User: What chemical problem does this site on the PH domain of human Alsin pose for a minibinder?

Reply: Aromatic and aliphatic side chains lie exposed on its strands, bordered by polar and charged loops. A binder has to cover the greasy surface while accommodating that rim. The structures and outcomes discussed here come from a structural model, so they are plausible predictions that no measurement has checked.

User: Here is the target: GKMTDSLRKPERRLLCESSNRALSLQHAGRFSVNWFILFNDALVHAQFSTHHVFPLATLWAEPLSEEAGGVNGLKITTPEEQFTLISSTPQEKTKWLRAISQAVDQA

And the starting binder, our first template: QEIYFFKENMSFEEKKKLMLRIFEKILNEGRPKAVEFEAKGYTLTFIFEDGRVTIIVLAKNMSEEEVQFFINASEAMFELLQ

What does K16→W + E24→L do to the binder?

Reply: In the template, K16 rests on target W35 and E24 on target L14, both from the binder's first helix. The mutant ranks far worse, and the model cannot place it reliably. Tryptophan may be too bulky, but either substitution could be responsible.

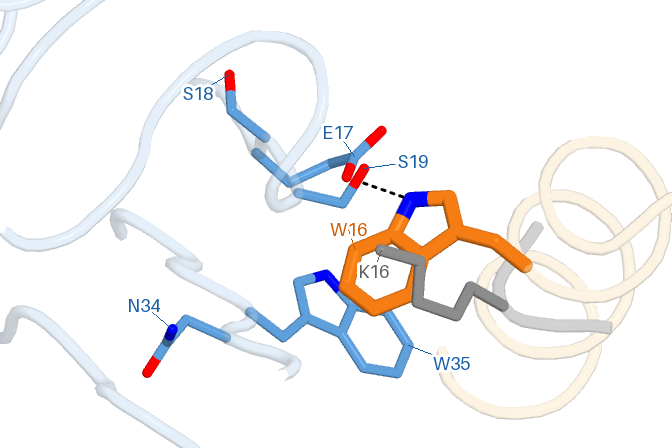
K16→W near target E17, S19 and W35, with the old side chain gray, the new one orange and target residues blue. Each close-up shows one of several predicted models, with close polar atoms joined by dashes; only those that persist from model to model count as bonds in the text.

User: And K16→L alone?

Reply: This replaces the same lysine lying against target W35. Predicted binding is greatly reduced, with no dependable pose. Greasiness alone is evidently insufficient here, and branched leucine may fit poorly where a slender chain lay.

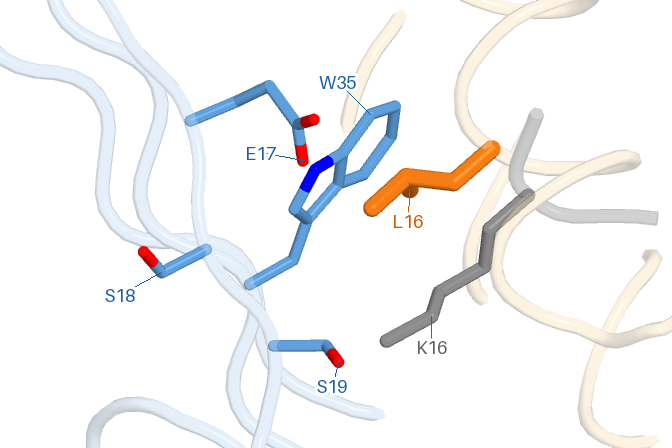
K16→L beside target E17, S19 and W35.

User: What about F69→Y + E75→G + A76→V, on the second helix?

Reply: F69 nestles among target V33, W35, A46, Q47 and F48. A76 meets target H51, which E75 only grazes. The mutant comes out far behind in the prediction and has no trustworthy placement. A buried hydroxyl, a helix loosened by glycine or crowding by valine could each explain it.

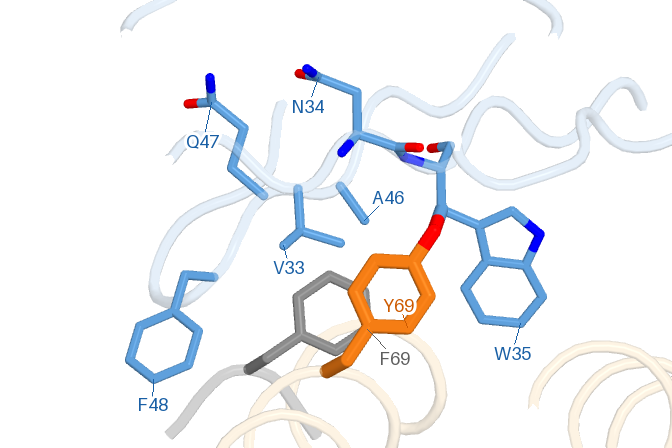
F69→Y among target V33, W35, A46 and F48.

User: How does E13→R + Q68→W + E75→F fare?

Reply: E13 lies against target N20 and hydrogen-bonds to its backbone, while Q68 and E75 just brush target F48 and H51. This mutant ranks far worse. Its position on the target is uncertain, so contacts cannot tell us whether the charge reversal or the added rings matter more.

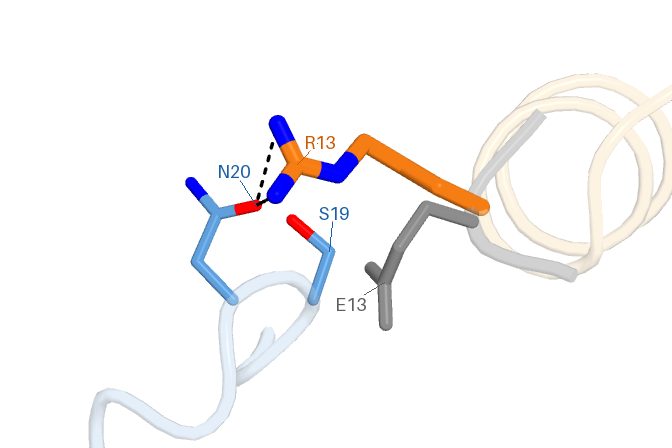
E13→R near target S19 and N20.

User: And N72→R + E79→I?

Reply: N72 hydrogen-bonds to the backbone of target Q47 and touches target S49. E79 hydrogen-bonds to target H51 and leans on target V53. Predicted binding is sharply reduced, and no convincing pose emerges. Losing two well-placed polar groups is a plausible cause.

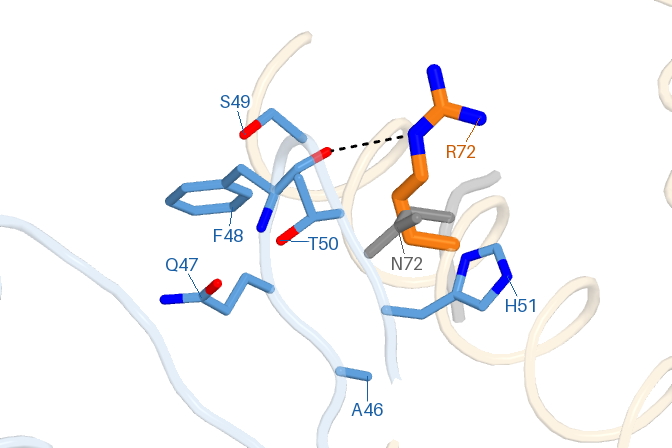
N72→R beside target Q47, S49 and H51.

User: What happens with K16→M + T54→V?

Reply: K16 is the lysine on target W35, and T54, in a binder strand, has no lasting contact with the target. The mutant ranks far better and becomes the template. M16 touches both target W35 and S19. Binder L27 gains contact with target R13, and binder N28 reaches target E11 and bonds to the R12 backbone, although E13 and L80 lose their backbone hydrogen bonds. Methionine probably suits the spot because it is unbranched like lysine but uncharged. Valine, which favors strands, may also contribute.

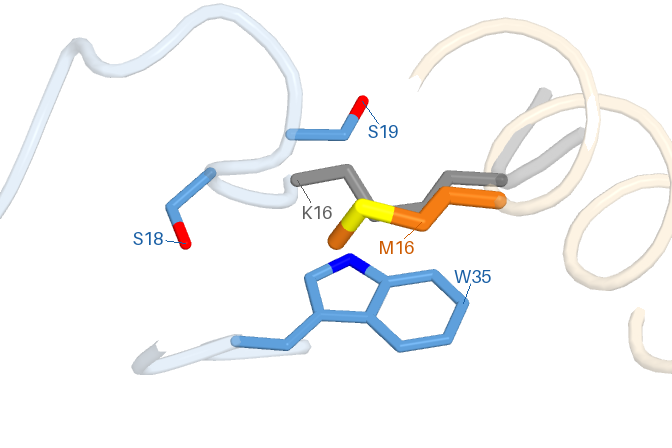
K16→M next to target S18, S19 and W35.

User: What of L18→F + V53→K + A59→P in the binder?

Reply: None of the three is in steady contact with the target. Predicted binding is improved, and all three enter the template. The new residues also stay off the target, and binder M19 loses its contact with target W35, so the interface does not explain the gain. An effect on the binder's own fold is possible, such as proline stiffening its loop.

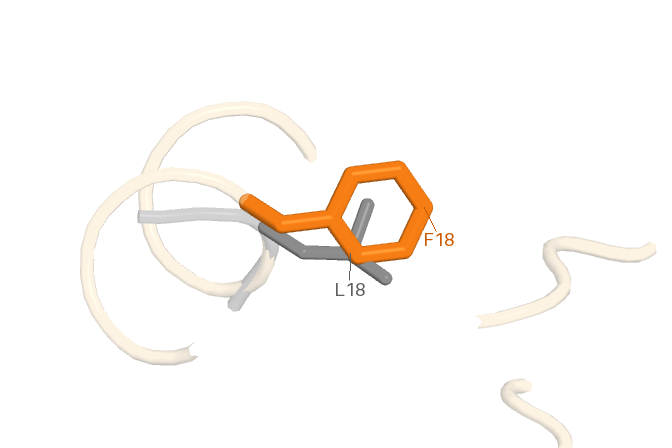
L18→F, with no target residue close enough to be drawn.

User: Suppose we take M16→N?

Reply: M16 spans target S19 and W35. The mutant falls far behind the template in the prediction. Asparagine touches only W35, and although binder M19 regains that ring, binder N28 loses target E11 and R12. This single substitution shows that position 16 matters in itself, probably because it needs length and a nonpolar surface.

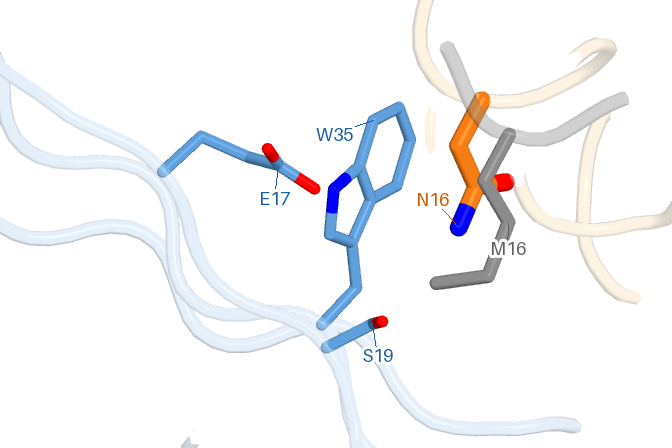
M16→N near target E17, S19 and W35.

User: And M16→K + V54→T + P59→A?

Reply: These restore three starting residues, and of those replaced only M16 contacts the target, at S19 and W35. The result ranks far worse. Lysine keeps W35 but misses S19. Binder E13 recovers its bond to the target N20 backbone, while binder K17 loses a salt bridge with target E17. This fits a preference for methionine, though the other two reversions may share the cost.

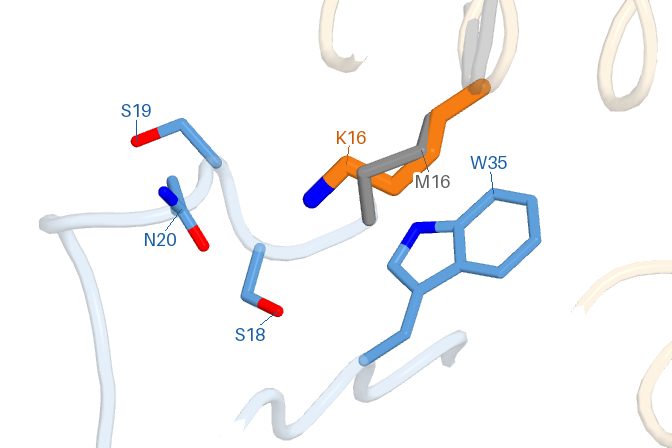
M16→K beside target S19, N20 and W35.

User: What does E79→V do?

Reply: E79 hydrogen-bonds to target H51 and sits against target V53. Predicted binding is reduced by a wide margin. Valine keeps the V53 contact but cannot make the bond. Contacts shift elsewhere too: binder E75 settles on target H51, and binder F23 leaves target W35. The carboxylate probably helps anchor the second helix, which would also fit the earlier mutant with isoleucine here.

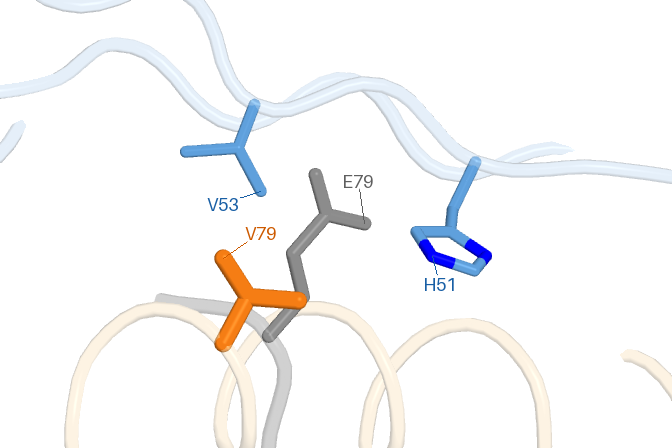
E79→V facing target H51 and V53.

User: How about E49→S + N72→S + E75→K?

Reply: Binder E49 is in a loop clear of the target, and E75 skims target H51. In this template, N72 hydrogen-bonds to target H51 and to the backbone of target Q47 and T50. The mutant ranks worse. S72 bonds to the target F48 backbone instead, as does the backbone of binder F69, and K75 lies against H51. Serine may be too short to sustain asparagine's network, but its effect is not isolated.

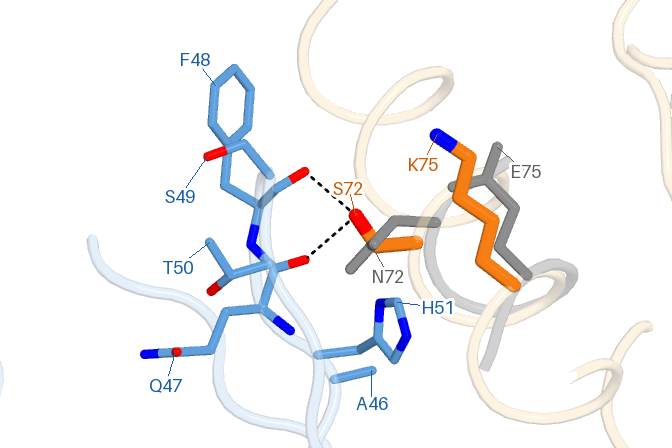
N72→S and E75→K near target Q47, F48, T50 and H51.

User: And I71→K?

Reply: I71 belongs to the second helix but makes no regular contact with the target. The mutant comes out ahead in the prediction, so K71 joins the template. Lysine does not engage the target either, leaving the contacts silent on the cause. Perhaps a charged, helix-friendly residue suits this position better than a branched, greasy one.

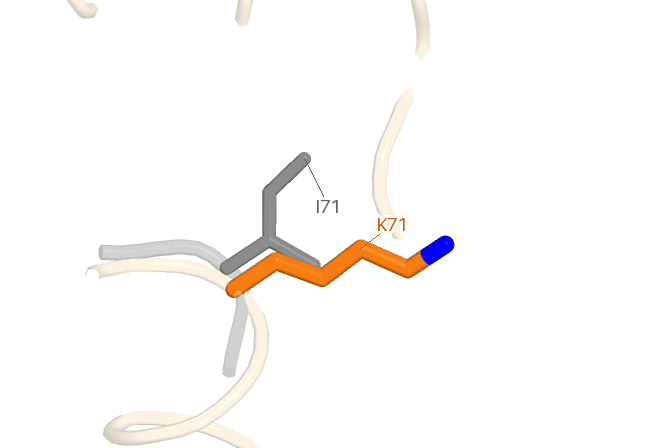
I71→K, with no target residue near enough to be drawn.

User: What follows from E24→D + F70→N?

Reply: E24 lies on target L14, and F70 has only a glancing contact with target W35. Predicted binding is heavily reduced, and the model finds no reliable arrangement. Both replacements are shorter and poor helix formers, and F70 may support the binder's core, so the fold itself could suffer.

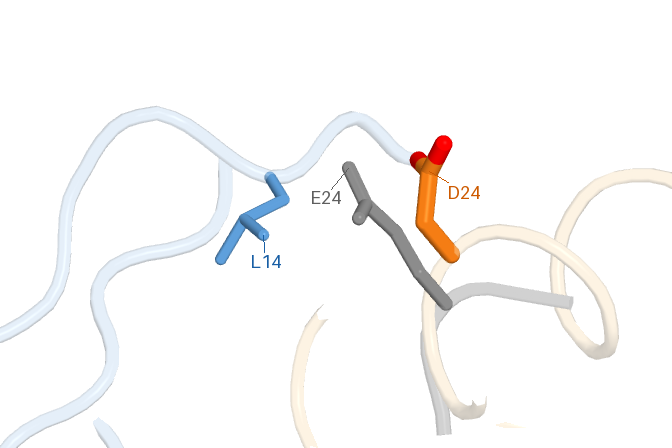
E24→D beside target L14.

User: What about E24→M + F69→W?

Reply: E24 touches target L14, and F69 fills the space among target V33, W35, A46, Q47 and F48. This pair ranks far worse. M24 keeps L14 and adds target F39, while W69 picks up target N34 but loses F48. Binder K17, L27 and N28 also give up contacts. The larger ring may displace the binder, though the methionine could be involved as well.

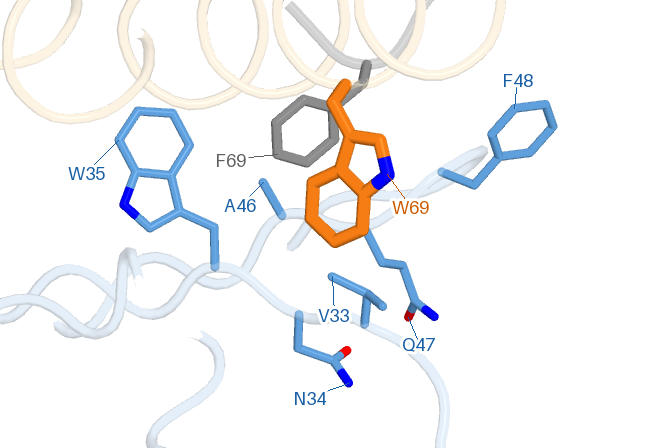
F69→W among target V33, N34, W35 and F48.

User: And R31→E + N72→D?

Reply: R31, in a binder loop, is near the like charge of target K2, and N72 bonds to the target Q47 backbone. The prediction puts this mutant far behind. E31 scarcely reaches K2, so removing the repulsion brings no salt bridge. D72 shifts to the backbone of target S49 and T50, and binder L80 loses target V53. Aspartate lacks asparagine's side-chain hydrogen-bond donor, which may change how the helix sits against this loop.

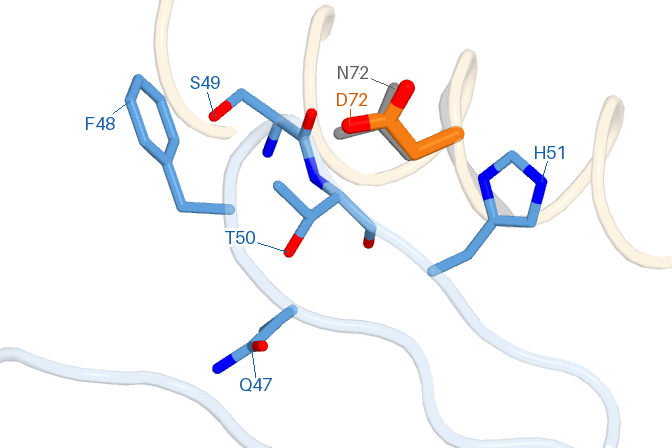
N72→D along target Q47, S49 and T50.

User: How does E24→M + L80→V compare?

Reply: E24 contacts target L14, and L80 covers target R12, F39 and V53. Predicted binding is reduced. Both new residues keep those partners, and V80 adds a backbone hydrogen bond with R12. However, the salt bridge from binder K17 to target E17 disappears, along with the contacts of binder L27 with target R13 and binder N28 with target E11. Those last two vanish in both M24 mutants, hinting that methionine here shifts the first helix.

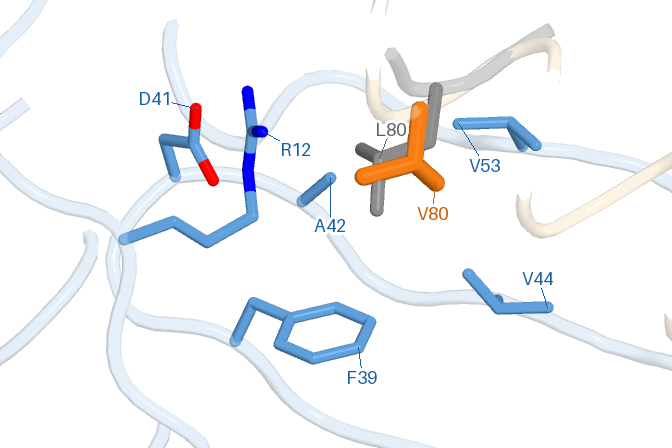
L80→V near target R12, F39 and V53.

User: What does L20→Q do?

Reply: L20 sits against target L14, E17, W35 and I37. The mutant ranks far worse and cannot be placed with confidence. A polar amide in this largely hydrophobic patch would probably shed water without finding enough hydrogen-bond partners.

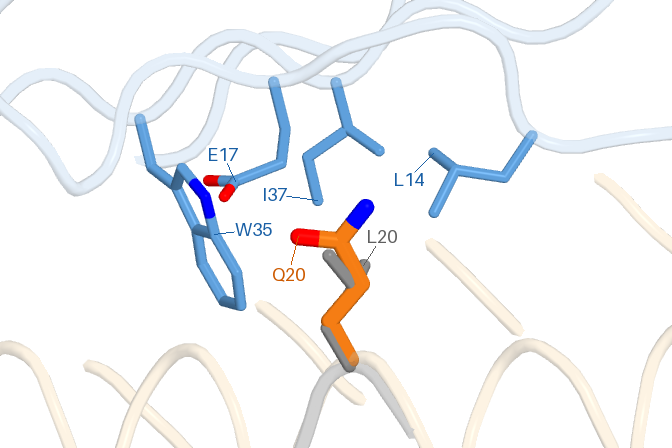
L20→Q laid onto the earlier design's pose, with target L14, E17, W35 and I37.

User: Which design is best overall, and what does this target want?

Reply: The best carries K16→M + L18→F + V53→K + T54→V + A59→P + I71→K. It ranks far better than the start, and its predicted interface is confident.

Its sequence is: QEIYFFKENMSFEEKMKFMLRIFEKILNEGRPKAVEFEAKGYTLTFIFEDGRKVIIVLPKNMSEEEVQFFKNASEAMFELLQ

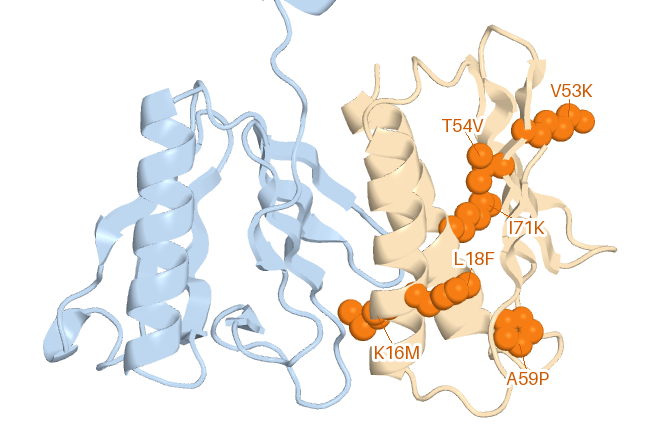
The final complex, with the target pale blue, the binder pale orange and side chains that differ from the start as orange spheres.

The predictions favor two helices covering the hydrophobic surface around target W35. On the first, they favor a long, unbranched, uncharged methionine at 16 and a nonpolar leucine at 20. On the second, F69 fills the space between target W35 and F48, although its replacements only appear alongside other substitutions. Binder L27, M77 and L80 cover target F39.

At the rim, the predictions favor specific polar partners, most clearly binder E79 for target H51. More tentatively, they favor N72 for the target Q47 backbone, K17 for target E17, N28 for the target R12 backbone and keeping E24 beside target L14. Positions off the interface count too, as K71 shows.

They argue against branched or short polar residues at 16, a polar residue at 20, a hydrophobic one at 79 and, less certainly, larger rings at 69.